The target is a flavodoxin-like domain-containing protein from Oerskovia.

Target sequence: MEAVVIYESMFGNTAEIARAVAGGLSEQLDVRTVEVSSRTPGDDVLGADLIVIGGPTHAFGMSRLASREEAAGRRPGNPTVDRGIREWLDALADDASGRFGATFDTRVKAVKHLPGSAARAADRVARRHGLSPADSPHSFYVEGMEGPLCPGEVERAREWGRELGRTALLARQSTS

Starting minibinder sequence: SGAWRDYFDGFTEEEVEEFVKATREVFKDDPEVLKRFDKAFYNLEDPDNQPELFRVLLLLTEKIEQM

All structures and effects described here come from computation, not from experiment.

## Trial 1: Glu18Leu

Glu18Leu, in binder helix 2, leaves predicted affinity essentially unchanged. The glutamate rests against target Pro115, whereas leucine only grazes it, so the more hydrophobic side chain seems to find no extra surface to cover. The starting design stays.

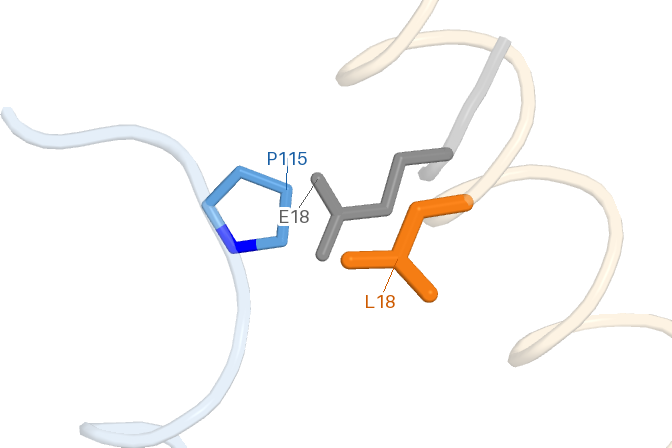
Glu18Leu beside target Pro115, with the old side chain in gray, the new one in orange and the target in blue. Throughout, dashed lines are the polar contacts of just the one model drawn; the text counts only contacts that most of the models share.

## Trial 2: Tyr7Gly/Asp9Gln

Predicted affinity decreases with Tyr7Gly/Asp9Gln, and the pair is dropped. Tyr7, in binder helix 1, lies against target Arg64 and forms a backbone hydrogen bond with it, while loop residue Asp9 makes only marginal contact. The variant cannot be placed reliably on the target. Glycine may remove useful packing and loosen the helix, but its effect is not isolated.

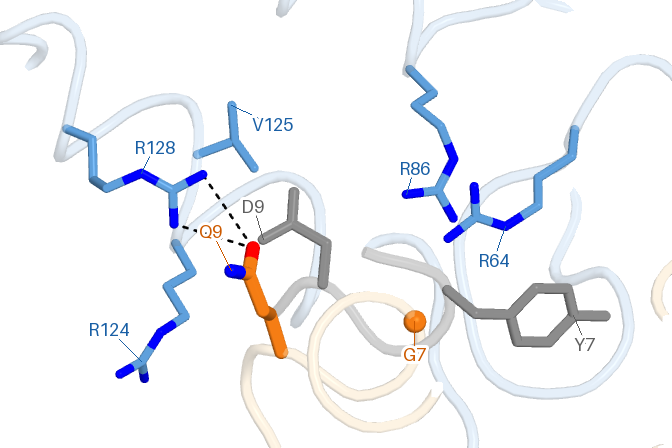
Tyr7Gly/Asp9Gln with target Arg64, Arg86, Arg124 and Arg128.

## Trial 3: Phe19Leu

With Phe19Leu, in helix 2, predicted affinity increases greatly, and the variant becomes the best design so far. Both side chains meet target Phe60. Nearby, binder Phe11 gains contact with target Pro115, and binder Gly10 loses its backbone hydrogen bond to target Arg124. The smaller leucine may let the binder settle more closely against the target's loops, although the contacts alone do not explain so large a gain.

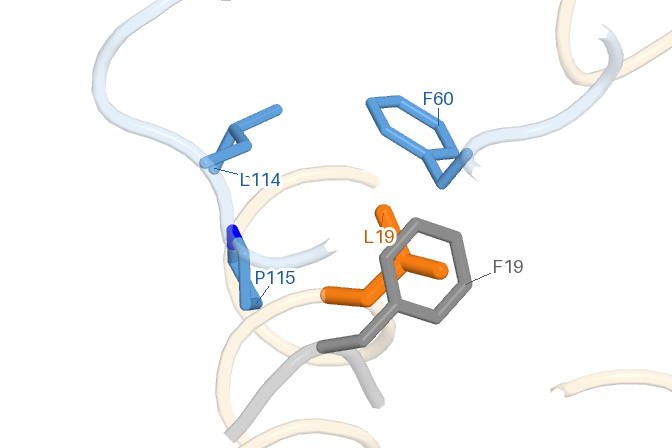
Phe19Leu with target Phe60, Leu114 and Pro115.

## Trial 4: Phe8Tyr/Phe11Tyr

The loop substitutions Phe8Tyr/Phe11Tyr decrease predicted affinity and are not kept. Both tyrosines form hydrogen bonds to the target backbone, Tyr8 at Ala59 and Tyr11 at Phe60, Gly61 and Ser117. However, position 11 leaves target Pro115, and binder Glu62 loses its salt bridge with target Arg74. The new bonds may not repay the cost of removing the hydroxyls from water.

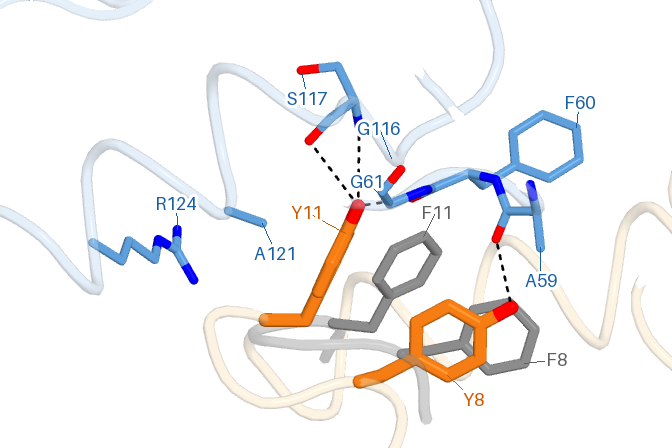
Phe8Tyr/Phe11Tyr with target Ala59, Phe60, Gly61 and Ser117.

## Trial 5: Asp9Glu/Leu19Val

Asp9Glu/Leu19Val has little effect on predicted affinity, so Asp9 and Leu19 remain. Glutamate preserves the loop's salt bridge with target Arg86, and valine keeps the contact with target Phe60 while adding Pro115. Both substitutions conserve side-chain character, which probably explains why they are tolerated.

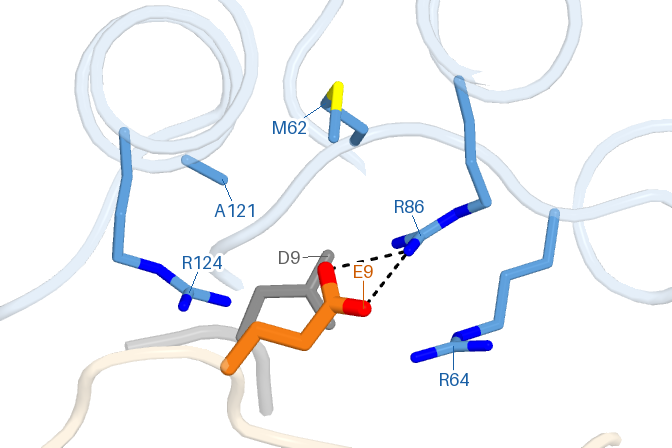
Asp9Glu with target Arg64, Arg86 and Arg124.

## Trial 6: Val56Ile

Predicted affinity holds steady with Val56Ile, which is not adopted. Neither side chain at this helix 4 position contacts the target consistently, so the added carbon presumably contributes nothing to the interface.

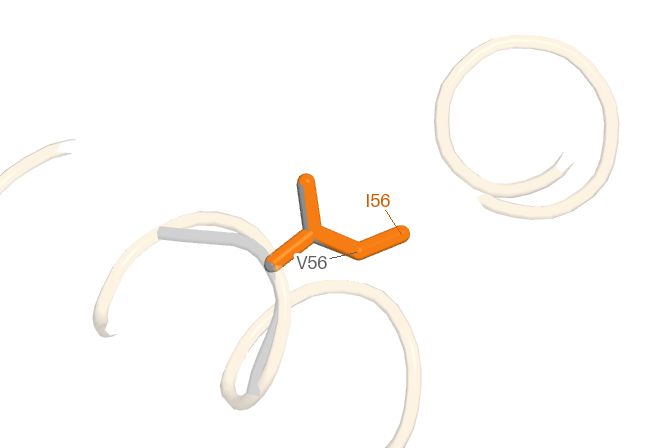
Val56Ile, with no target residue near enough to be shown.

## Trial 7: Phe11Met/Phe54Leu

After Phe11Met/Phe54Leu, predicted affinity is about the same, and the best design so far stands. Methionine covers target Pro115 and Gly116 as phenylalanine does. In helix 4, Leu54 retains target Ser67 but gives up His58, Ala59, Glu70 and Met145, and binder Arg55 parts from target Glu70. Neither aromatic ring appears essential, though opposing effects could be cancelling.

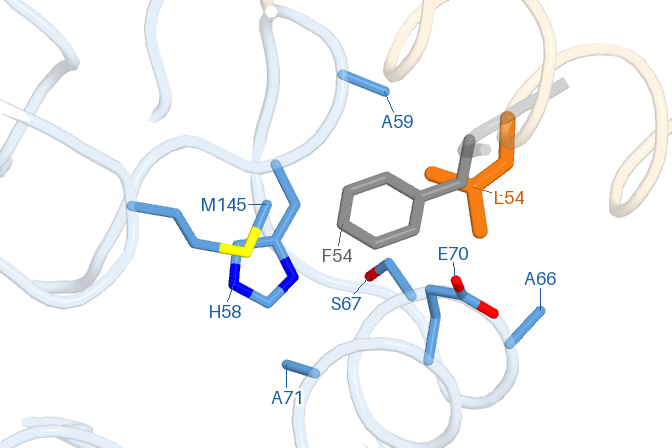
Phe54Leu with target His58, Ala59, Ser67, Glu70 and Met145.

## Trial 8: Tyr7Glu/Leu60Phe

Tyr7Glu/Leu60Phe sharply decreases predicted affinity and is discarded. Glu7 trades the tyrosine's packing and backbone hydrogen bond for a salt bridge with target Arg64. In helix 4, the new phenylalanine still meets target Phe60 and also reaches Leu114, while binder Phe54 shifts from target His58, Ser67 and Glu70 toward Arg64. Either the missing tyrosine or the added bulk could be responsible.

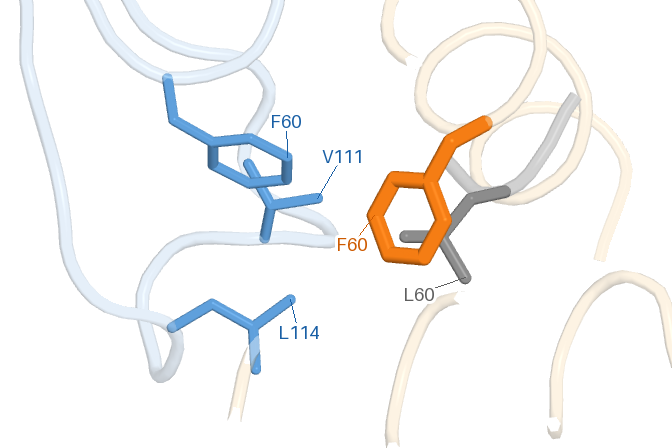
Binder Leu60Phe with target Phe60, Val111 and Leu114.

## Trial 9: Phe11Arg/Glu18Asp

Phe11Arg/Glu18Asp brings a large decrease in predicted affinity and is set aside. Asp18 maintains the contact with target Pro115. Arg11 loses that proline, instead lying against target Phe60 and Gly116 and hydrogen-bonding to the Phe60 backbone. A charge on this largely nonpolar patch is a plausible cause, although the shorter acid may contribute.

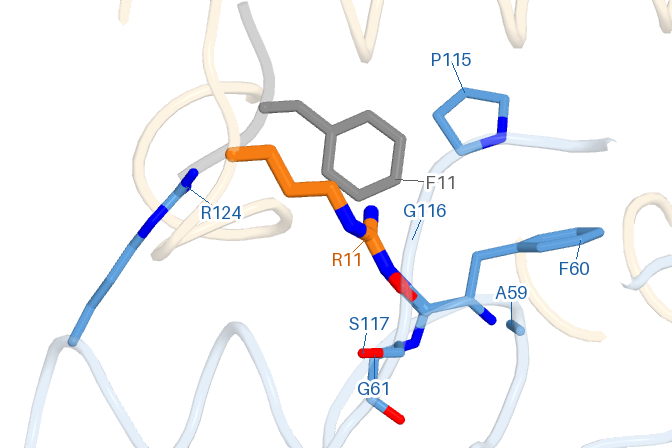
Phe11Arg with target Phe60, Pro115 and Gly116.

## Trial 10: Glu15Trp/Arg55Tyr

Predicted affinity decreases steeply with Glu15Trp/Arg55Tyr, and neither is kept. In helix 2, tryptophan spreads over target Pro115, Arg120 and Arg124 but cannot replace the glutamate's salt bridge with Arg120. In helix 4, tyrosine forfeits the arginine's salt bridge with target Glu70 and finds no lasting partner. Because that bridge also disappears in trial 7 without a net penalty, position 15 is the likelier cause.

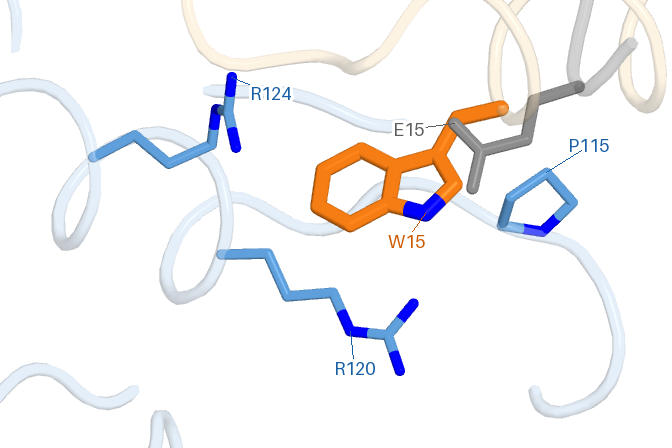
Glu15Trp with target Pro115, Arg120 and Arg124.

## Trial 11: Asp9Leu

Asp9Leu decreases predicted affinity, so the aspartate stays. Its salt bridge with target Arg86 gives way to a nonpolar contact with Ala121, and binder Arg55 again separates from target Glu70. Target arginines surround this loop position, which probably makes an acid the better match and fits the tolerance of glutamate in trial 5.

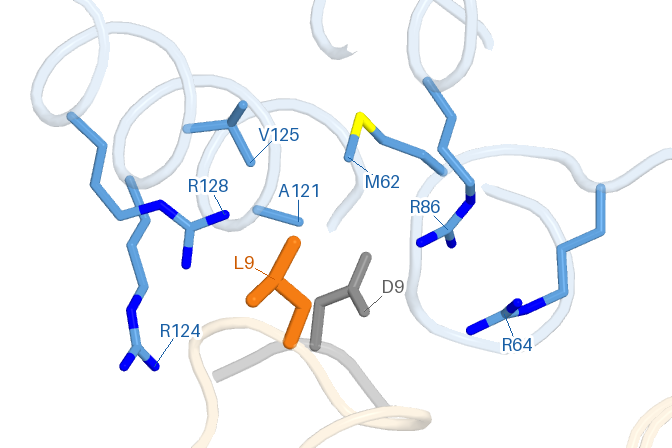
Asp9Leu with target Arg86, Ala121, Arg124 and Arg128.

## Trial 12: Glu65Phe

With Glu65Phe, near the end of helix 4, predicted affinity decreases, and the substitution is dropped. Glutamate lies along target Val108 and Ala110, whereas phenylalanine keeps only Ala110. The rigid ring may fit this surface poorly.

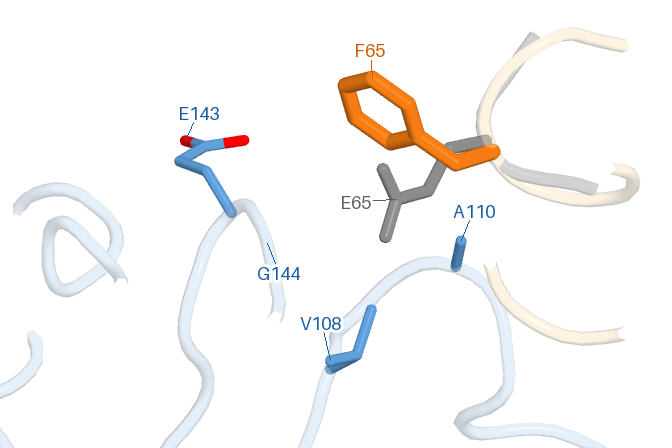
Glu65Phe with target Val108, Ala110, Glu143 and Gly144.

## Trial 13: Leu60Ile

Leu60Ile causes a large decrease in predicted affinity, and leucine is retained. Both isomers touch target Phe60, but binder Phe11 loses target Pro115, while binder Gly10 and Glu15 gain polar contacts with target Arg124. This partly reverses the rearrangement in trial 3. Branching nearer the backbone may alter how helix 4 sits, though the contacts leave the size of the effect unexplained.

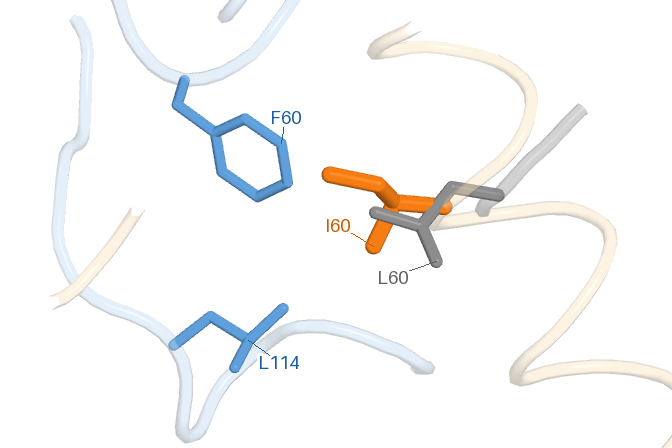
Binder Leu60Ile with target Phe60 and Leu114.

## Trial 14: Phe54Met/Glu65Ile

Predicted affinity increases with Phe54Met/Glu65Ile, and both join Leu19 in the best design so far. Met54 keeps target His58, Ala59 and Ser67 and exchanges Glu70 and Met145 for Arg64 and Ala66. Ile65 keeps target Val108 and moves from Ala110 to Gly144 and Met145. In helix 2, binder Leu19 and Ala22 now reach target Leu114. The gain may reflect better seating of both helices and cannot be assigned to either substitution alone.

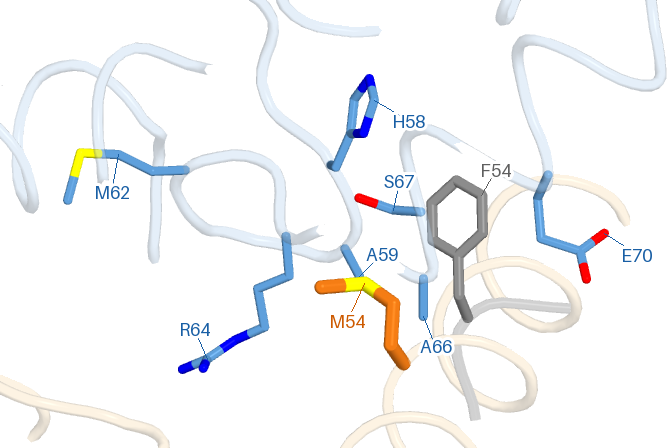
Phe54Met with target His58, Ala59, Arg64, Ala66 and Ser67.

## Trial 15: Met54Glu/Ile65Ser

Met54Glu/Ile65Ser increases predicted affinity, and both substitutions are carried forward. Glu54 rests only against target Arg64, Ser65 merely brushes target Val108 and Ala110, and binder Thr61 swaps target Met145 for Val111. This reduced packing does not explain the gain. An acid near Arg64 may be electrostatically favorable, although no salt bridge is modelled.

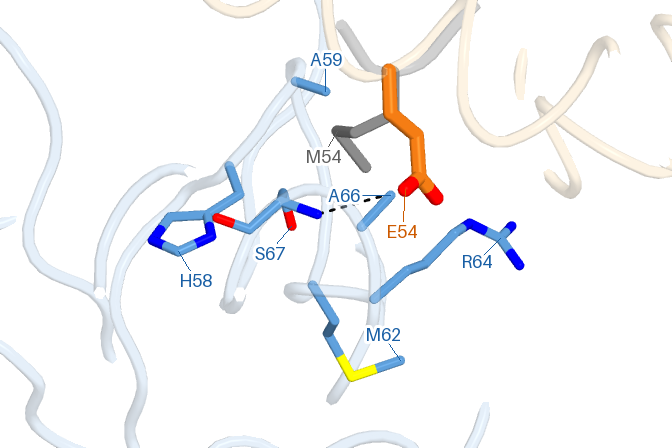
Met54Glu with target His58, Arg64, Ala66 and Ser67.

## Trial 16: Pro51Asp/Ser65Ile

Pro51Asp/Ser65Ile makes no appreciable difference to predicted affinity and is not adopted. In helix 4, Asp51 settles against target Ala66, which proline hardly reaches, and Ile65 regains target Val108 and Gly144. The added contact brings no net benefit, suggesting that position 65 accepts either serine or isoleucine.

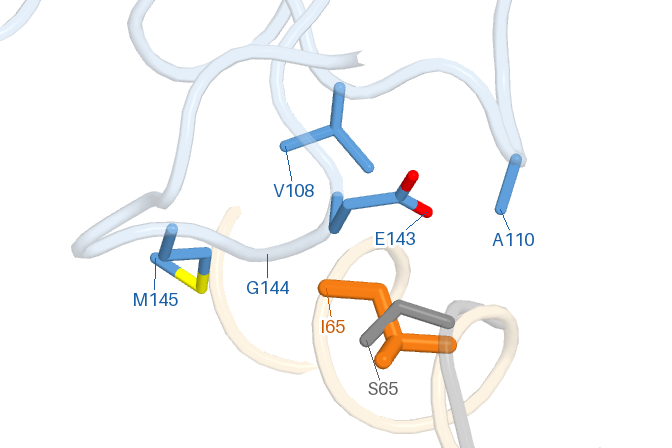
Ser65Ile with target Val108, Ala110, Gly144 and Met145.

## The resulting design

The best design overall carries Phe19Leu/Phe54Glu/Glu65Ser. Its predicted affinity is far higher than that of the start, and its interface is modelled with confidence.

Final sequence: SGAWRDYFDGFTEEEVEELVKATREVFKDDPEVLKRFDKAFYNLEDPDNQPELERVLLLLTEKISQM

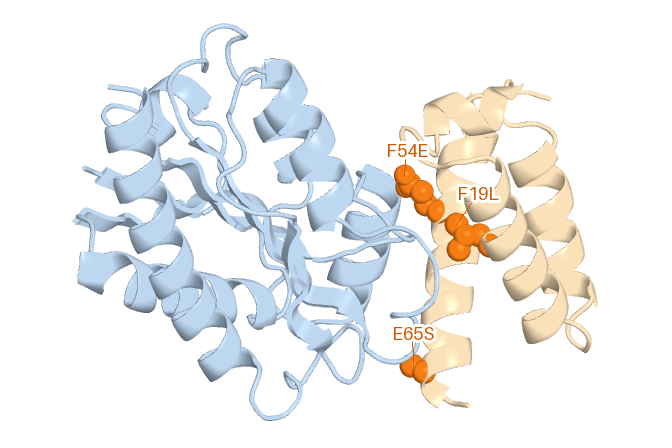
The final complex, with the target in pale blue, the binder in pale orange and side chains that differ from the start as orange spheres.

The predictions favor a closely fitted nonpolar center. Binder Leu19, Leu57 and Leu60 gather around target Phe60, binder Phe11 and Ala22 cover the target loop from Leu114 to Gly116, and binder Thr61 and Ile64 extend the contact to target Val108, Ala110 and Val111. Shape appears to matter here, since position 19 prefers a modest aliphatic side chain to phenylalanine and position 60 strongly prefers leucine to isoleucine.

Around this center, the predictions favor acids facing the target's arginines: binder Asp9 pairs with Arg124 and Arg128 in the final model, Glu15 with Arg120 and Glu62 with Arg74, while binder Glu54 joins Tyr7 against Arg64. Single substitutions argue against leucine at binder position 9, isoleucine at 60 and phenylalanine at 65. Paired substitutions caution, less decisively, against replacing Tyr7 or Glu15, adding polar groups at position 11 or enlarging Leu60.